The target was a bacterial YdhG-like domain-containing protein, possibly just one domain of it. The site was a mostly helical surface that mixed hydrophobic side chains with glutamates.

Target sequence: MEIEEFIESFDGNQREVIQIIHNLMIEIPGIDPKIRFKVPFYYRKTWVCYMNPIKGNAVELCFVRAKELDYSKKYLTFGKRVQVGGIMMTKPDKIDLPLIGLIVEEALALDESTPYTFKKKR

Starting nanobody sequence: QVQLVESGGGLVRPGGSLRLSCAASGSGEFIYHMGWYRQAPGKQRELVARIGVAGLTEYADSVKGRFTISRDNAKNAVYLQMNSLKPEDTAVYYCNALVVSYRRESYWGQGTQVTVSS

Predicted complex (target, then binder):
Amino acid sequence: MEIEEFIESFDGNQREVIQIIHNLMIEIPGIDPKIRFKVPFYYRKTWVCYMNPIKGNAVELCFVRAKELDYSKKYLTFGKRVQVGGIMMTKPDKIDLPLIGLIVEEALALDESTPYTFKKKR
Amino acid sequence: QVQLVESGGGLVRPGGSLRLSCAASGSGEFIYHMGWYRQAPGKQRELVARIGVAGLTEYADSVKGRFTISRDNAKNAVYLQMNSLKPEDTAVYYCNALVVSYRRESYWGQGTQVTVSS
Repeated sequence: MEIEEFIESFDGNQREVIQIIHNLMIEIPGIDPKIRFKVPFYYRKTWVCYMNPIKGNAVELCFVRAKELDYSKKYLTFGKRVQVGGIMMTKPDKIDLPLIGLIVEEALALDESTPYTFKKKR
Repeated sequence: QVQLVESGGGLVRPGGSLRLSCAASGSGEFIYHMGWYRQAPGKQRELVARIGVAGLTEYADSVKGRFTISRDNAKNAVYLQMNSLKPEDTAVYYCNALVVSYRRESYWGQGTQVTVSS
């Protein structure tokens, strides 16, 4: 399944949110979008983030190393997750694009500094 | 709509320095990346340096260690400090701003000439 096929499988706010975040991610040099576990993952040295459509009307942008984002983790919700944290988006015109950009850049800096061999933590 | 105004070009001898500036104005759109491209006569436009909203940078190999890009988000401005200039740096330098929303739109300045010559 290609990313464009995934986007086209949604309607309304979810489709627009997914499209906006995808447009932001693909402008990053070396970023590689891949469908994994039926959702879009974004990879450069390792896995950086993925989009999780939430039943109903929302999309969560999830960062796989969110616990290590010293500046951004305060903006992310972990819930019961230990290492993954996300930011919830519902309306396309209300997305905080500057904040998303800051979080993504911190995640990319982390990815670059600890390239691809990510230790499991328990 | 974003408008870009460049300044700081000129004539300089080899080994000299110049600082390029570019300010963006317009409708208050979110500018995701800003950067500098250059085009020498008979060549295609090439990336020189790019900087993201939080300061993540990318440089062409030919300018690494000599050029430094920086960004002031409060002023919507981008700067290129160009040190140890060489004749092969001679080109028109273009400011670029990338706006990302449902569409992806690039905006370009009119260019400023940099000439490195004895």

Numbering is sequential along each chain and follows no antibody scheme. One side of the site ran from target E16 through N23, L24 and E27 to the loop residue P29, and the other was a helix spanning target L97 to L108. The nanobody began with CDR3 on the first side, CDR2 mainly on the second and CDR1 touching both.

All structures and binding verdicts here came from prediction, not measurement. Each design mutated the working design, meaning the best nanobody up to that point.

## Design 1: positions 56 and 58

As far as predicted binding went, L to K at position 56 with E to A at position 58 was strongly detrimental. In CDR2, L56 had rested against target E105 and L108, with a backbone hydrogen bond to E105, while E58 had touched target P29. These contacts disappeared, along with some made by binder Y32, H33 and V53. The lysine sat near target R44, so charge repulsion may have contributed.

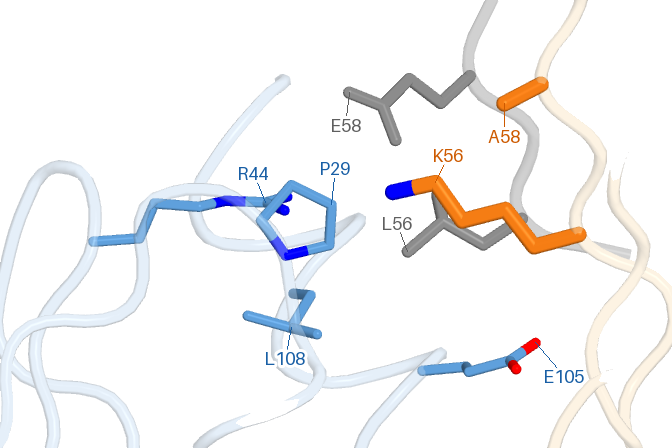
L to K at position 56 and E to A at position 58, with old side chains gray, new ones orange and target P29, R44, E105 and L108 blue. Throughout, dashed lines are the polar contacts of just the one model drawn; the discussion ignores those that don't recur across predictions.

## Design 2: positions 30 and 52

Consider F to L at position 30 with G to I at position 52. Relative to the working design, predicted affinity fell sharply. F30 in CDR1 had lain against target L97 and P98, while G52 in CDR2 had only grazed target E105. The variant could not be placed reliably, so no new contacts explained the loss.

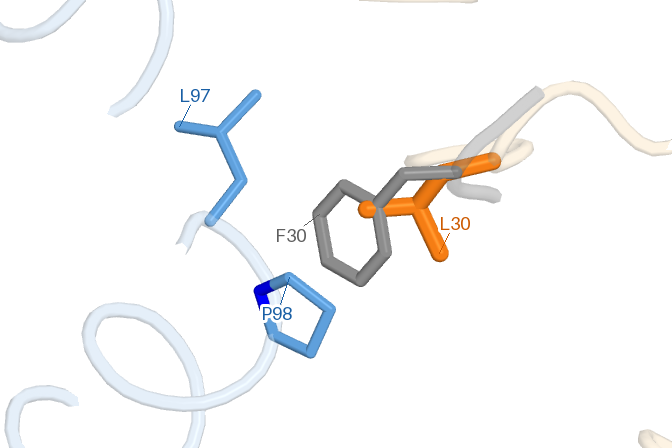
F to L at position 30, beside target L97 and P98.

## Design 3: positions 54 and 102

A to E at position 54 with Y to F at position 102 seemed very unfavorable to modelled binding. Binder A54 had touched target L102 and E105, and binder Y102 had leaned on target E16 and Q19. No dependable binding arrangement emerged. A new carboxylate beside target E105 was a plausible problem, although losing the tyrosine hydroxyl could also have mattered.

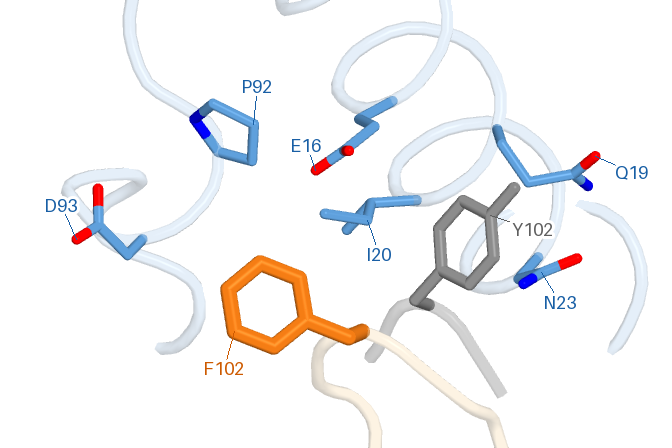
Y to F at position 102, overlaid on the earlier pose near target E16, Q19, I20 and N23.

## Design 4: positions 32 and 53

The mutations were Y to L at position 32 and V to K at position 53, and the computed verdict was strongly destabilizing for binding. Binder Y32 had contacted target L24 and E27 and hydrogen-bonded to the L24 backbone. Binder V53 had sat against target G101, where a long, charged side chain might fit poorly. The new complex was too uncertain to check that idea.

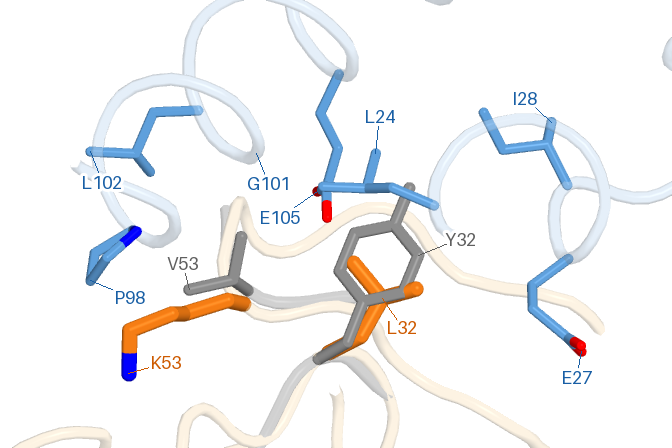
Y to L at position 32 and V to K at position 53, overlaid on the earlier pose near target L24, E27, G101 and E105.

## Design 5: positions 32 and 101

For predicted binding, Y to P at position 32 with S to T at position 101 was highly detrimental. Proline removed the ring lying against target L24 and E27 and may have distorted CDR1. Threonine added a branch where the CDR3 backbone had bonded to target N23. With no trustworthy placement, the cause stayed open.

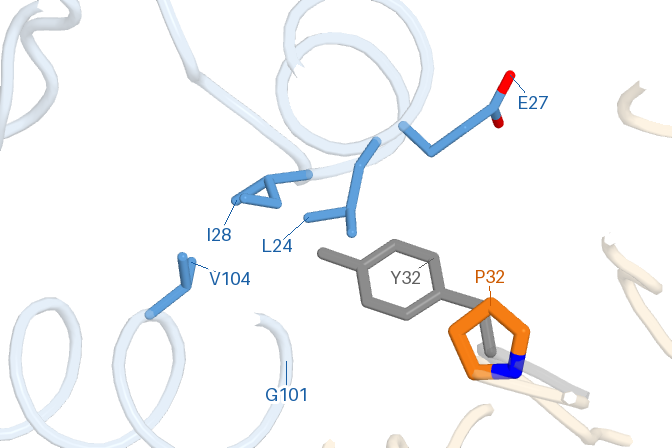
Y to P at position 32, overlaid on the earlier pose near target L24, E27 and I28.

## Design 6: positions 33 and 101

With H to F at position 33 and S to G at position 101, predicted affinity rose. Binder F33 lay against target E27 as the histidine had, and binder G101 kept the backbone hydrogen bond to target N23, which needed no side chain. Elsewhere, binder R50 gained a salt bridge to target E27, and binder L56 traded target L108 for I28. The interface may have settled more favorably, though neither mutation could be credited alone. Both entered the working design.

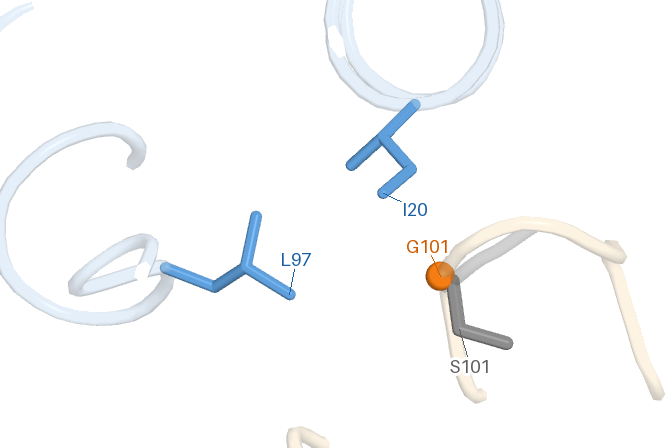
S to G at position 101, near target I20 and L97.

## Design 7: position 101

Placed in the new working design, G to W at position 101 appeared very unfavorable to computed binding. The glycine had bonded to target N23 through its backbone, whereas the tryptophan variant found no convincing fit. This part of CDR3 probably lacked room for a large ring or needed a more flexible backbone.

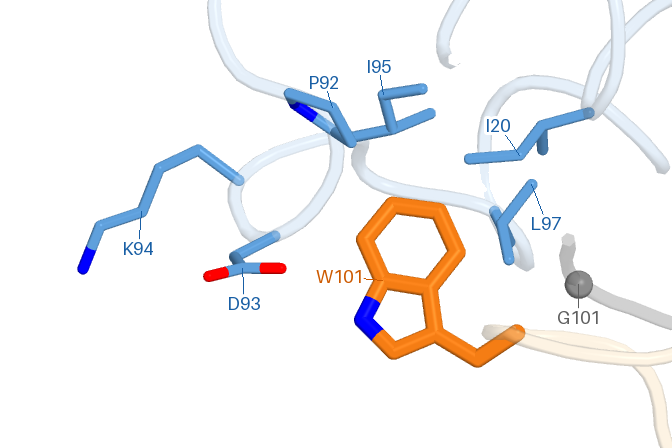
G to W at position 101, overlaid on the earlier pose near target I20, I95 and L97.

## Design 8: positions 33 and 50

F to N at position 33 came with R to H at position 50, and the predicted verdict was severely destabilizing for binding. Both original residues had engaged target E27, F33 by packing and R50 through a salt bridge and a hydrogen bond to its backbone. The variant had no reliable placement. Histidine, shorter and mostly neutral, was unlikely to replace the arginine, and asparagine offered less packing surface.

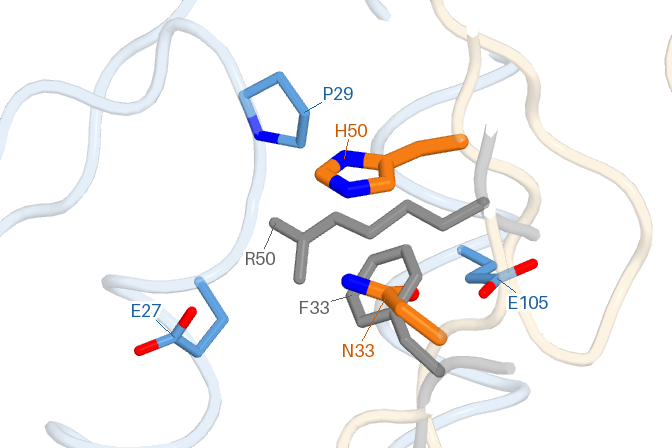
F to N at position 33 and R to H at position 50, with target E27, P29 and E105.

## Design 9: positions 30 and 56

As far as modelled binding went, F to W at position 30 with L to R at position 56 was strongly detrimental. Binder W30 still touched target L97 and P98. Binder R56 made salt bridges to target E105 and E112 but also approached the positive target R44. Meanwhile, binder positions 53, 54 and 56 lost their backbone hydrogen bonds to target E105, and V53 left target G101. The new salt bridges apparently could not compensate.

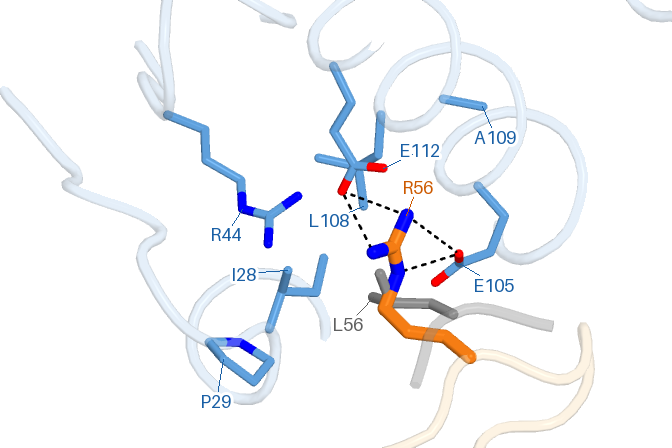
L to R at position 56, among target R44, E105, L108 and E112.

## Design 10: positions 30 and 103

Take F to L at position 30 with R to K at position 103. Expected affinity dropped far below that of the working design. Binder L30 still reached target L97 and P98, and binder position 103 still only brushed target N23. However, binder V53 and A54 lost their backbone bonds to target E105, and V53 again left target G101. The resemblance to design 9 suggested that F30 helped seat CDR2, although it was never mutated alone.

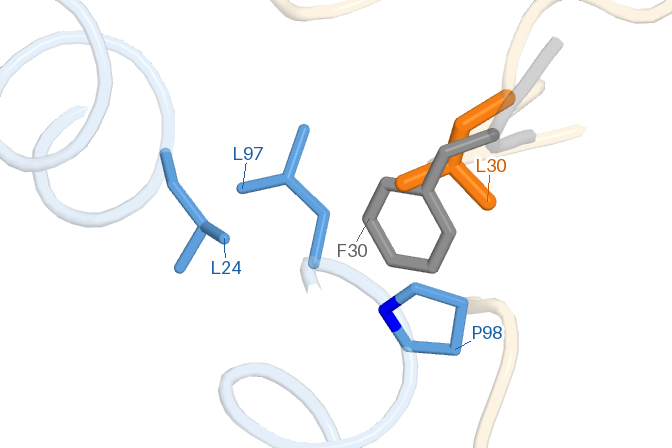
F to L at position 30, with target L24, L97 and P98.

## Design 11: position 32

On its own, Y to L at position 32 seemed highly unfavorable to predicted binding. The tyrosine had rested on target L24 and E27, and with leucine no credible complex was found. Hydrophobicity alone appeared insufficient here, perhaps because leucine lacks the reach and flat face of an aromatic ring.

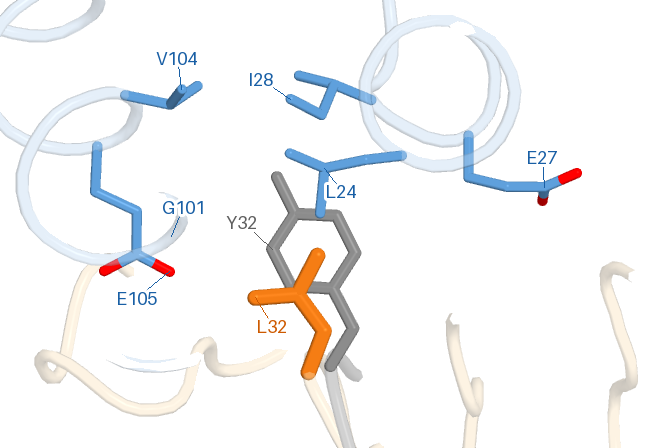
Y to L at position 32, near target L24, E27, I28 and E105.

## Design 12: position 52

The mutation was G to A at position 52, and the computed verdict was stabilizing for binding. Both residues merely skimmed target E105, so contacts did not explain the gain. Alanine may have stiffened CDR2 in a useful shape while adding little bulk. It was carried forward.

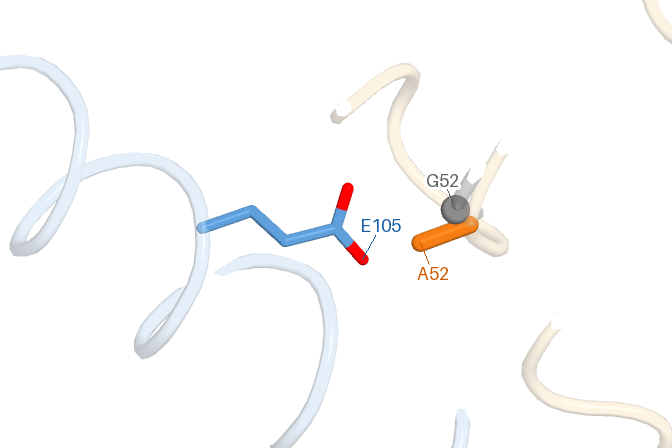
G to A at position 52, near target E105.

## Design 13: positions 52 and 103

For predicted binding, A to G at position 52 with R to E at position 103 was very detrimental. Before and after, these binder positions hardly reached target E105 and N23, respectively, so contacts offered no explanation. The reversion presumably surrendered the previous gain, and added negative charge may have suited this acidic site poorly.

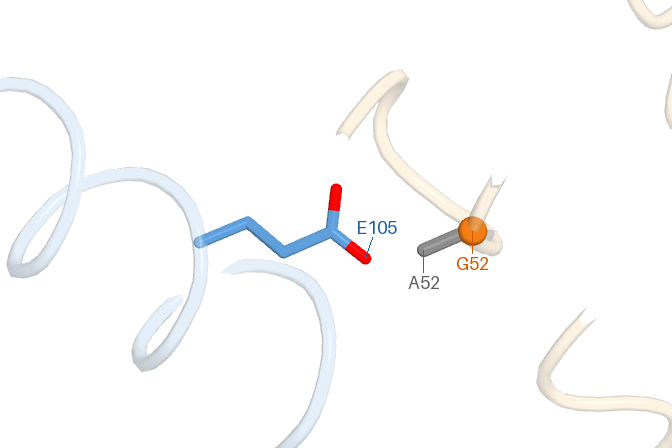
A to G at position 52, near target E105.

## Design 14: positions 32 and 55

Consider Y to F at position 32 with G to P at position 55. Modelled affinity was greatly lowered. Binder F32 kept target L24 and E27 and added I28, but P55 lost the glycine's backbone hydrogen bond to target E105. Binder V53 and R104 also parted from target G101 and I26, respectively. Proline has no backbone NH to donate, making it the likelier cause, though it was not tested separately.

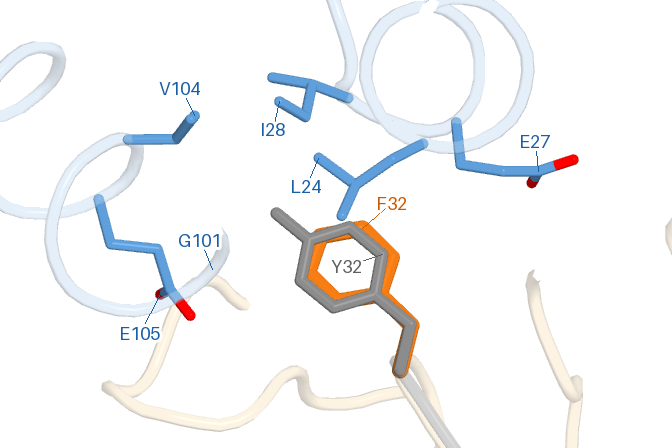
Y to F at position 32, beside target L24, E27 and I28.

## Design 15: positions 32 and 54

Y to W at position 32 with A to G at position 54 appeared favorable to predicted binding. Binder W32 retained target L24 and E27, hydrogen-bonded to the L24 backbone and extended to target I28, G101 and E105. Binder G54 gave up alanine's packing against target E105 but kept the backbone bond. The larger ring plausibly helped by bridging both sides of the site, though the gain belonged to the pair. Both joined the working design.

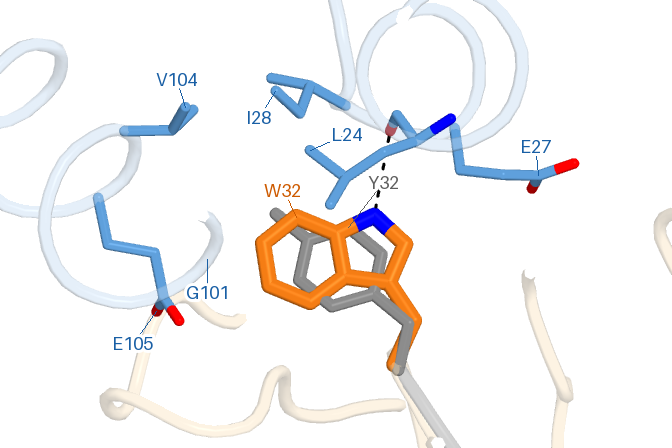
Y to W at position 32, among target L24, E27, I28, G101 and E105.

## Design 16: positions 33 and 101

For F to G at position 33 with G to D at position 101, the computed verdict was strongly destabilizing for binding. The mutations removed the ring against target E27 and put a charge where the binder backbone had met target N23. Either could have hurt, and the complex was too uncertain to distinguish them.

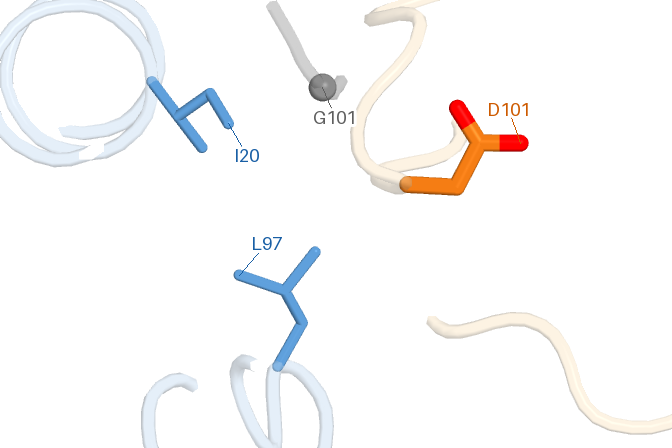
G to D at position 101, near target I20 and L97.

## The overall picture

Design 15 was the best, with predicted binding far better than at the start. It carried Y to W at position 32, H to F at position 33, G to A at position 52, A to G at position 54 and S to G at position 101.

Final nanobody sequence: QVQLVESGGGLVRPGGSLRLSCAASGSGEFIWFMGWYRQAPGKQRELVARIAVGGLTEYADSVKGRFTISRDNAKNAVYLQMNSLKPEDTAVYYCNALVVGYRRESYWGQGTQVTVSS

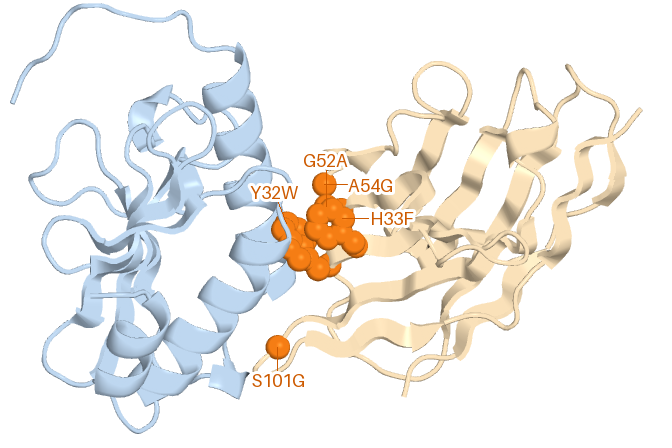
The whole final complex, with the target pale blue, the binder pale orange and side chains that differ from the start as orange spheres.

The predictions favored an aromatic CDR1, with F30 against target L97 and P98, W32 spanning the two helices and F33 against target E27. Binder R50 and R104 supplied salt bridges to that same glutamate. Target E105 was instead held by the backbone of binder positions 53 to 56, in a loop that fared best with alanine at 52, glycines at 54 and 55, and hydrophobic V53 and L56. In CDR3, glycine at 101 and tyrosine at 102 offered their backbones to target N23.

The clearest things to avoid, each tested alone, were leucine at binder position 32 and tryptophan at 101. With less certainty, paired mutations argued against replacing binder F30 or R50, removing the ring at 33, putting proline at 55, or adding charge at 53, 54, 56 or 101, including positive charge near target R44.